# Minibinder variants against a phage head-tail adapter protein

The target was a phage head-tail adapter protein from Alphaproteobacteria.

Target sequence: MSGAGELSERFAFDSPTTAPDGSGGNEAGWAEQFSRAAQVIYSRGNESVEAARLAGRSIYKVKLRSDSGTRTITTDWRARDVRRNVVYNIREADAITDRAWVYLVVESGVAV

Starting binder sequence: QPPPLSPAELDRLYDVEYQEYDRVLDEAERRGLGLSGREVTRRAFRAAARRLRGYFRRHPDARRQFYDFVLRL

Predicted structure:
């Protein structure tokens, strides 16, 4: 099955954190929870992907194995392509539709 | 009928696969190899299958169930 299991990218997933800043306030940050082999899908068949392309943003679907870690990813987390050093916002996280896979919709080019 | 793979068993089987993906990607980076995604997958799957060979021989129901998940596209 040449298409099955093409998880050839390394993605890291960070959850948001807050920490004291030393002056009575809090500082936003990120804590890496894990990294996983991932497949990046550049398909043009998704309406959200097509709209983002027209607006000059990069939007992709990321496919992960469904495991106890990846099922916890939420849209408050961020995804990072480790080799390319690209940070993505997570627009959608679907751990429900397919028991074997988690699908994320991720977007780059948006300032955070 | 045999029971489905538990979440914990599935996680352990995926951990072997993840380790072999990491190993292939780390070696490719260290050696400057330009492996395609297909080649990374092929090497990782083959190495994971070798590591799991004894387990799947002893648990053929687990083998079938696991590969149903792995091959689902």
């Amino acid at each position: 099955m040449s298409g099955a299991g093409e998880l050839s990218e390394r993605f890291a997933f960070d959850s948001p954190t807050t920490a004291p800043d030393g002056s009575g306030g809090n500082e936003a940050g990120w804590a890496e929870q894990f990294s996983r082999a991932a497949q990046v899908i550049y398909s043009r068949g998704n309406e959200s992907v097509e709209a983002a392309r027209l607006a000059g943003r990069s939007i992709y679907k990321v496919k992960l194995r469904s495991d106890s870690g990846t099922r916890t990813i939420t849209t408050d987390w961020r995804a990072r392509d480790v080799r390319r050093n690209v940070v993505y916002n997570i627009r959608e996280a679907d751990a429900i539709t397919d028991r074997a896979w988690v699908y994320l919709v991720v977007e780059s080019g948006v300032a955070v | 009928q045999p029971p489905p793979l538990s979440p914990a068993e599935l996680d352990r089987l995926y951990d072997v696969e993840y380790q072999e993906y990491d190993r292939v990607l780390d070696e490719a980076e260290r050696r400057g190899l330009g492996l395609s995604g297909r080649e990374v997958t092929r090497r990782a799957f083959r190495a994971a299958a070798r590591r799991l060979r004894g387990y799947f021989r002893r648990h053929p129901d687990a083998r079938r169930q696991f590969y149903d998940f792995v091959l689902r596209l």

All structures and changes in binding described here were predicted by computation, and none was measured.

## The binder's C-terminal end and helix 1

In round 1, the binder mutation R72Y was predicted to be deleterious relative to the starting design. Position 72 lay in the tail after helix 3. Neither sequence could be placed reliably on the target, so no contacts explained the difference, and the starting design remained the baseline.

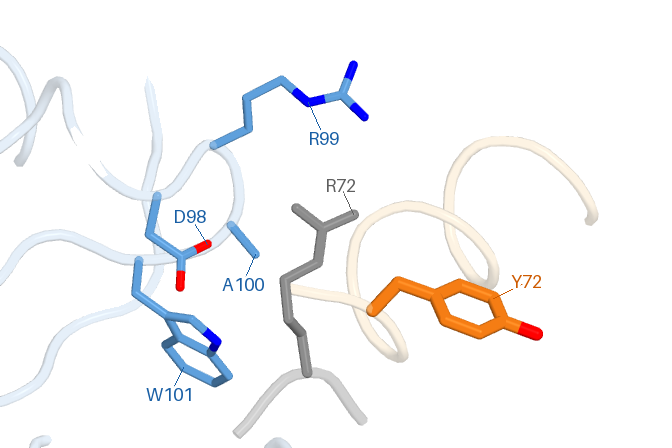
R72Y with target D98, R99, A100 and W101; in the close-ups, the old side chain is gray, the new one orange and the target's residues blue. Throughout, dashed lines are the polar contacts of just the one model drawn; the text goes by what most predictions agree on, which may be fewer bonds.

In round 2, L73I was predicted to be neutral. The mutation only moved the branch point of the hydrophobic terminal side chain. The binding mode was uncertain with either residue, and leucine was kept.

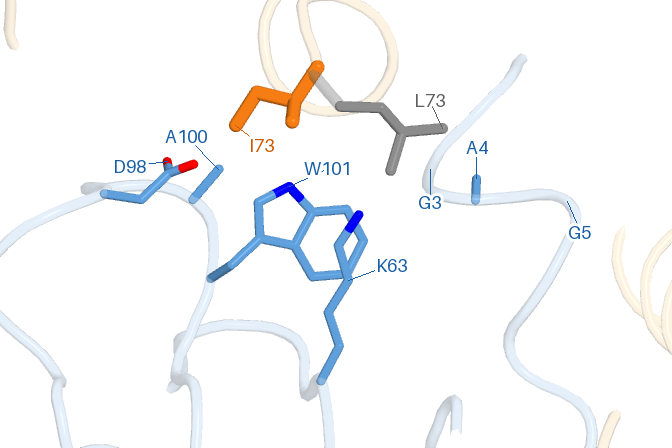
L73I with target residues including A4, K63, D98 and W101.

Round 3 combined D11T+L71F, and predicted affinity decreased. The pair removed a negative charge from helix 1 and put an aromatic ring on helix 3. With still no dependable model of the complex, the loss could not be traced to either mutation, and both were dropped.

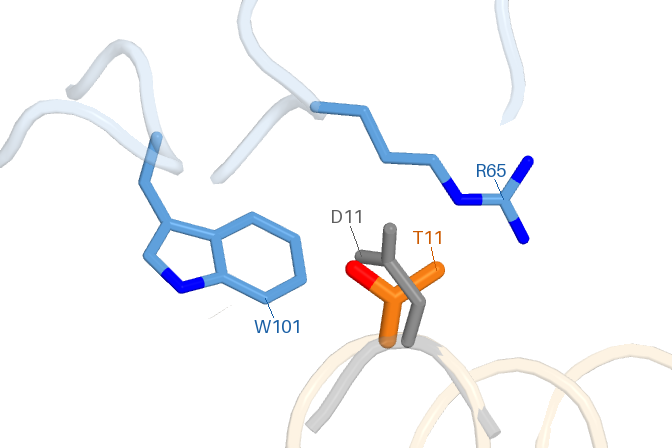
D11T with target R65 and W101, the old binder superimposed on the new pose.

## The middle of helix 1 and the start of helix 2

In round 4, L25W was predicted to stabilize the complex greatly. Where the leucine design had no well-defined position, the variant rested W25, on helix 1, against target R10, V82 and R83. A broad indole ring can cover a valine while lying along the aliphatic stems or flat guanidinium groups of arginines, which probably suited this patch. L25W entered the baseline.

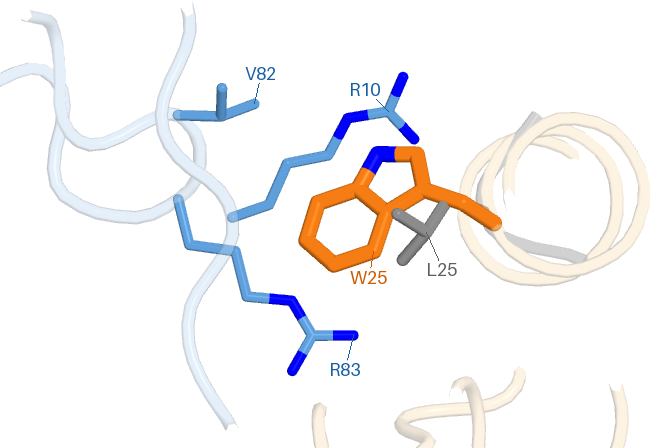
L25W with target R10, V82 and R83, the old binder superimposed on the new pose.

Round 5 tested Y21F+S36N, which the calculation strongly disfavored. In the baseline, binder Y21 on helix 1 had lain against target R10 and A37, and binder S36, in the loop before helix 2, had grazed target R83. The variant could no longer be positioned with confidence. This round did not separate the loss of the tyrosine hydroxyl from the larger loop side chain, and neither mutation was kept.

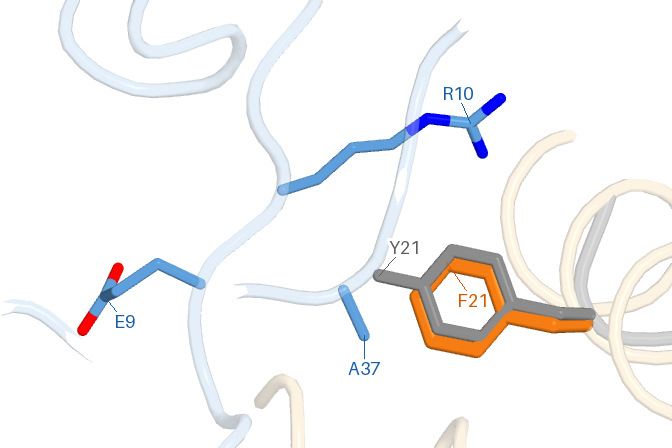
Y21F with target E9, R10 and A37, the variant superimposed on the earlier design's pose.

With V40I in round 6, predicted affinity rose. The valine on helix 2 had made no persistent contact with the target, whereas isoleucine just reached target R83. Elsewhere, binder R72 settled against target W101, and binder R38 lost a hydrogen bond to the backbone of target G5. The extra carbon may have filled space beside the patch covered by binder W25, although so light a contact was only a partial explanation. The baseline became L25W+V40I.

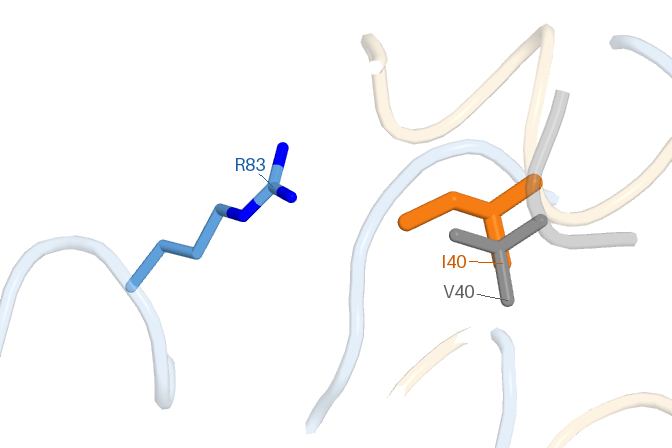
V40I with target R83.

Round 7 introduced W25L+G37S, and predicted affinity fell. Leucine contacted target S8 in place of the tryptophan's R10, V82 and R83. On helix 2, binder G37 had skimmed target L7, S8 and R83, while the serine leaned on target E6 and hydrogen-bonded to S8.

Other contacts rearranged too. Binder Y21 traded target R10 for L7 and binder I40 met target S8, but the backbone of binder L35 lost its hydrogen bond to target R83. Target D67 lost its packing with binder Y18 and came near the like charge of binder D11. The new contacts apparently did not make up for the old ones, though the two mutations were not isolated. The baseline stood.

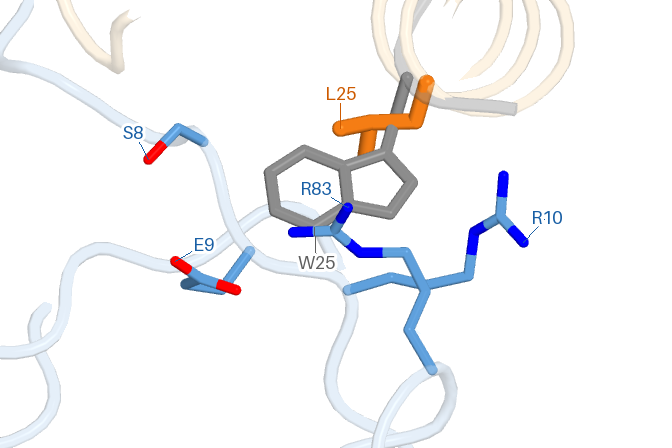
W25L with target S8, E9, R10 and R83, the old binder superimposed on the new pose.

In round 8, W25E was predicted to destabilize the complex severely. Tryptophan's packing against target R10, V82 and R83 gave way to an unresolved binding mode. A carboxylate might seem a natural partner for arginines, but the result suggested that this site depended more on a large, flat surface than on opposite charge. Binder W25 was retained.

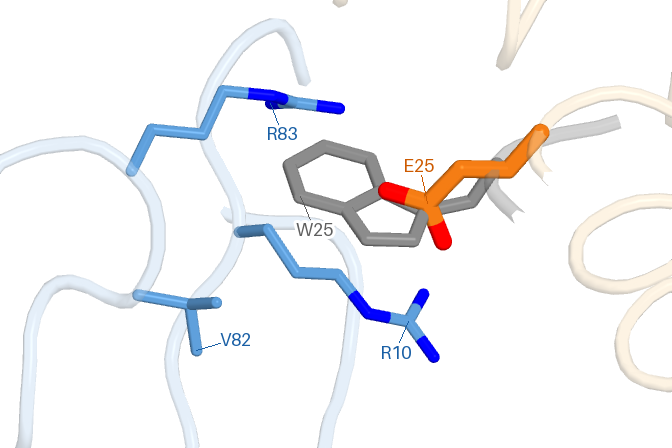
W25E with target R10, V82 and R83.

## Acidic residues along helix 1

Round 9 made E29Q, and predicted affinity decreased sharply. Binder E29, one turn beyond W25, had formed a salt bridge with target R83, and with glutamine no reliable arrangement of the complex emerged. Since glutamine has nearly the same shape but no charge, the negative charge was probably what mattered here. The mutation was discarded.

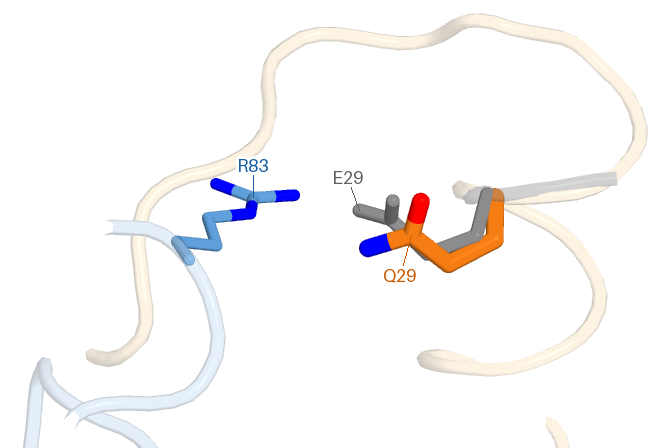
E29Q with target R83, the variant superimposed on the earlier design's pose.

E17N, in round 10, was disfavored by the calculation. Binder E17 had made a salt bridge with target R65, while the shorter, neutral asparagine found no lasting partner. Binder R72 also lost its packing against target W101. Position 17 seemed to need glutamate's charge, its reach or both, and the baseline kept it.

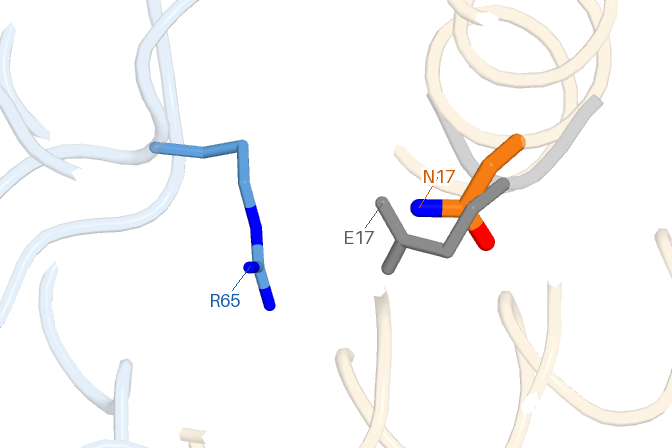
E17N with target R65.

## The aromatic face of helix 1 and neighboring helix 2

In round 11, Y14F was predicted to be deleterious. The ring still lay against target R65 and now also met target A100. Target R99 gained a hydrogen bond from the backbone of binder L5 and packing from binder L10, while binder Y18 switched its hydrogen bond from target D67 to the backbone of target A37.

Farther along, target R83 lost both its salt bridge with binder E29 and its hydrogen bond with the backbone of binder L35. Removing the hydroxyl may have let helix 1 settle differently, gaining contacts at one end at the cost of more valuable ones at the other. Tyrosine stayed.

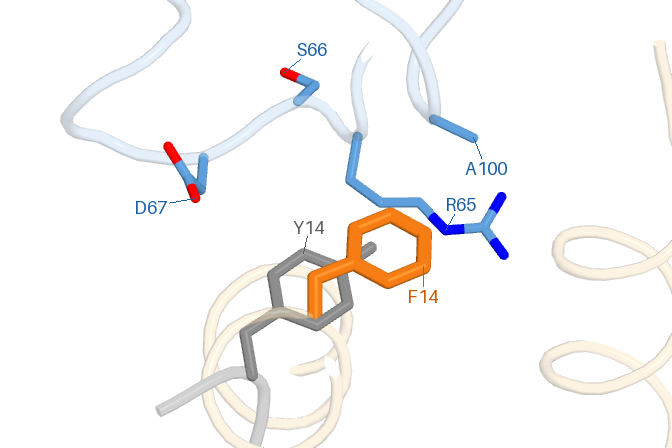
Y14F with target R65, S66, D67 and A100.

Round 12 tried W25Y, and predicted affinity fell steeply. Tryptophan had spanned target R10, V82 and R83, but the tyrosine variant had no trustworthy placement and was set aside. Aromatic character alone appeared insufficient, perhaps because the smaller phenol could not cover the same surface as the indole.

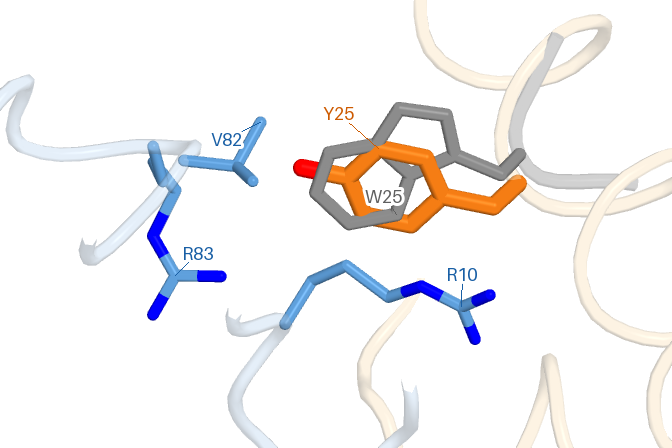
W25Y with target R10, V82 and R83.

In round 13, Y21R+R38T was predicted to destabilize the complex markedly. Arginine at binder position 21 kept the contact with target A37, lost the one with target R10 and brought positive charge close to target R65. On helix 2, binder R38 had formed a salt bridge with target E6, whereas threonine only brushed target G5.

The binder also shifted on the target. Its W25 left target R83 and met A37, and its D26 paired with target R10, while its E29 and L35 both lost their links to target R83. Charge repulsion and the missing salt bridges were plausible causes, but the share of each mutation was unknown. Neither was carried forward.

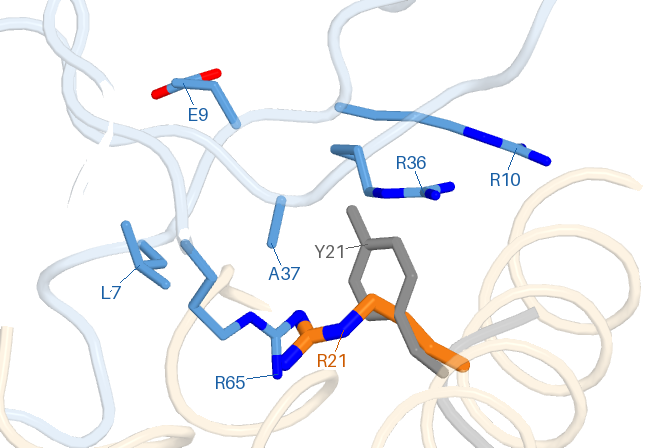
Y21R with target residues including R10, R36, A37 and R65.

Round 14 paired W25E+G37D and was heavily disfavored by the calculation. Binder W25 had covered target R10, V82 and R83, and binder G37 had been in faint contact with target L7, S8 and R83. With both made acidic, the binding geometry became uncertain. W25E alone had been enough to do this, so nothing could be concluded about G37D. The baseline was unchanged.

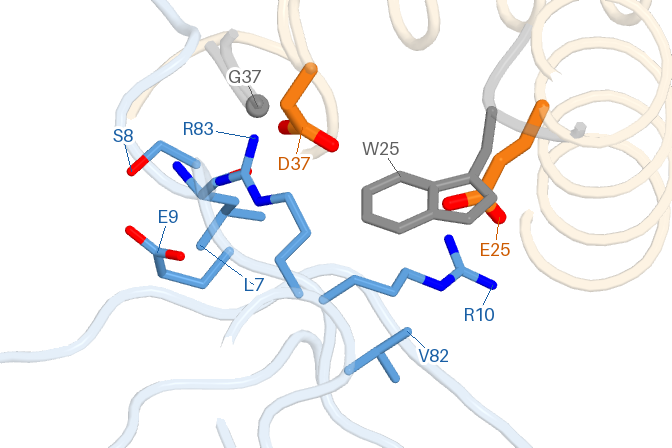
W25E+G37D with target L7, S8, E9, R10, V82 and R83.

In round 15, Y21F was made on its own, and predicted affinity decreased. Phenylalanine sat against target R10 and A37 just as tyrosine had, and binder D26 even gained a salt bridge with target R10, so the contacts did not account for the loss. The larger drop in round 5 hinted at an added cost from S36N, although that baseline had lacked V40I. Binder Y21 was kept.

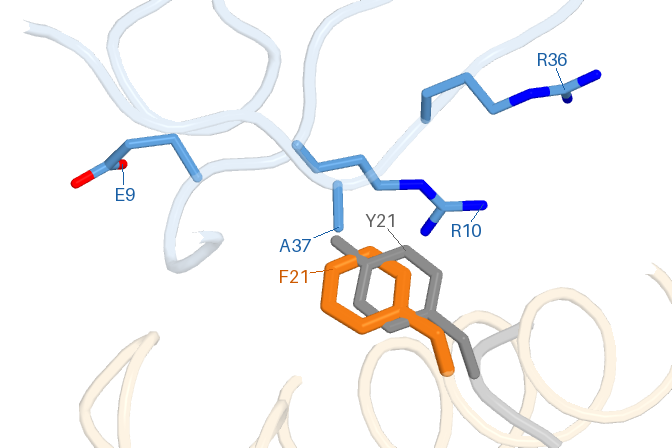
Y21F with target E9, R10, R36 and A37.

## Helix 3, the tail and position 25

Round 16 tested F69Y+L73E, and predicted affinity increased substantially. On helix 3, binder F69 had only grazed target A100, whereas tyrosine packed against target R99 and A100 and hydrogen-bonded to R99. At the terminus, binder L73 had lacked a consistent partner, while glutamate rested against target S2. Binder V70 also gained a main-chain hydrogen bond with the backbone of target A4, and binder R72 moved its packing from target W101 to D98.

The more polar residues probably helped seat this end of the binder on the target's loops, though neither could be credited separately. Both joined the baseline.

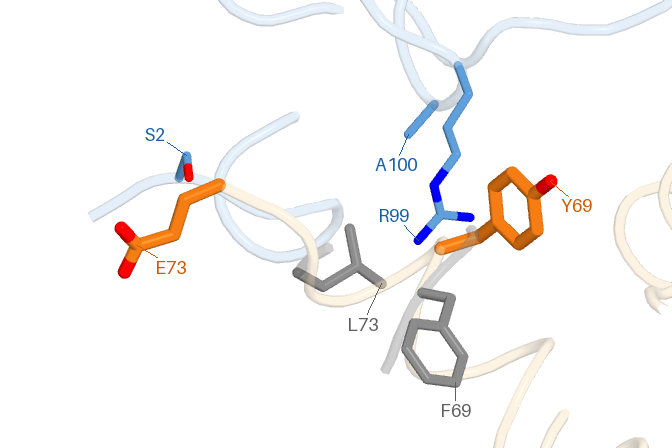
F69Y+L73E with target S2, R99 and A100, the old binder superimposed on the new pose.

In round 17, R72T was predicted to destabilize the complex. The arginine had lain against target D98 and A100 and formed a salt bridge with D98, despite being near the positive target R99. Threonine made only glancing contact with target E6, K63 and W101, and binder Y18 lost its packing against target R65. Arginine's reach and ion pair apparently outweighed the nearby repulsion, and it was retained.

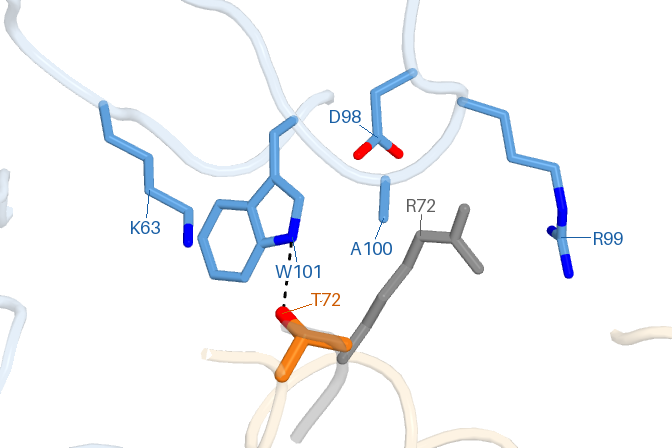
R72T with target K63, D98, R99, A100 and W101.

Round 18 applied W25E to the updated baseline, where it was predicted to be highly deleterious. Without tryptophan against target R10, V82 and R83, the binder again lacked a dependable position. The added C-terminal contacts seemed unable to compensate, and the mutation was rejected.

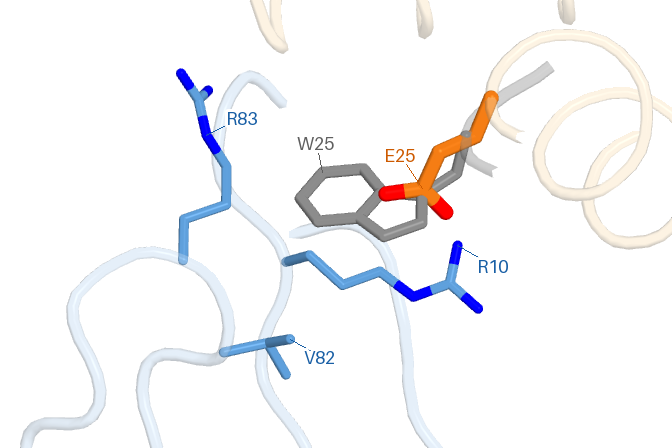
W25E with target R10, V82 and R83.

## The interface as a whole

The best design was L25W+V40I+F69Y+L73E, which had a confidently modelled interface and far higher predicted affinity than the start.

Final binder sequence: QPPPLSPAELDRLYDVEYQEYDRVWDEAERRGLGLSGREITRRAFRAAARRLRGYFRRHPDARRQFYDYVLRE

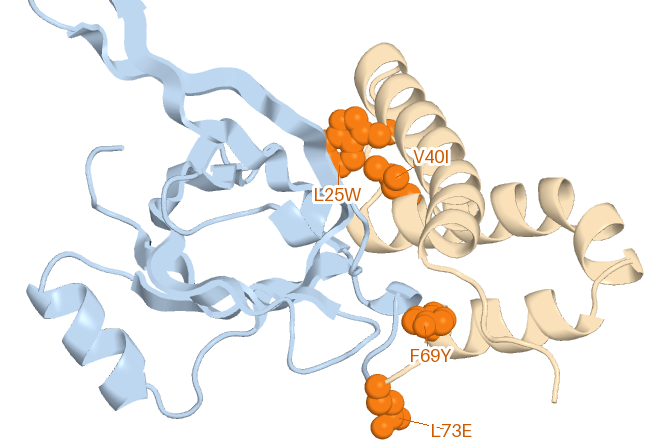
The whole final complex, with the target pale blue, the binder pale orange and the side chains that differ from the start as orange spheres.

The predictions favored a binder that met this arginine-rich surface with aromatic and acidic side chains along helix 1. Tryptophan at position 25, against target R10, V82 and R83, was preferred to every alternative tried. Tyrosine was preferred to phenylalanine at binder positions 14 and 21, and glutamate was favored at 17 and 29, opposite target R65 and R83. In the final model, binder D11 and Y18 also hydrogen-bonded to target S68 and D67, respectively, and binder D22 paired with target R10, although none was tested alone.

Beyond helix 1, the calculation favored isoleucine at binder position 40, arginine at 72 beside target D98, and the combination of Y69 and E73 against the target's loops. Helix 2 contributed a modelled salt bridge from binder R38 to target E6 and a hydrogen bond from binder T41 to the backbone of target L7.

The predictions argued against a smaller or acidic residue at binder position 25, neutral amides at 17 or 29, removing the hydroxyl at 14 or 21, and a short side chain at 72. Positive charge at 21 was suspect, though tested only in a pair. Every variant that gave up the links from binder W25, E29 or the L35 backbone to target R83 was disfavored, even when it gained contacts elsewhere.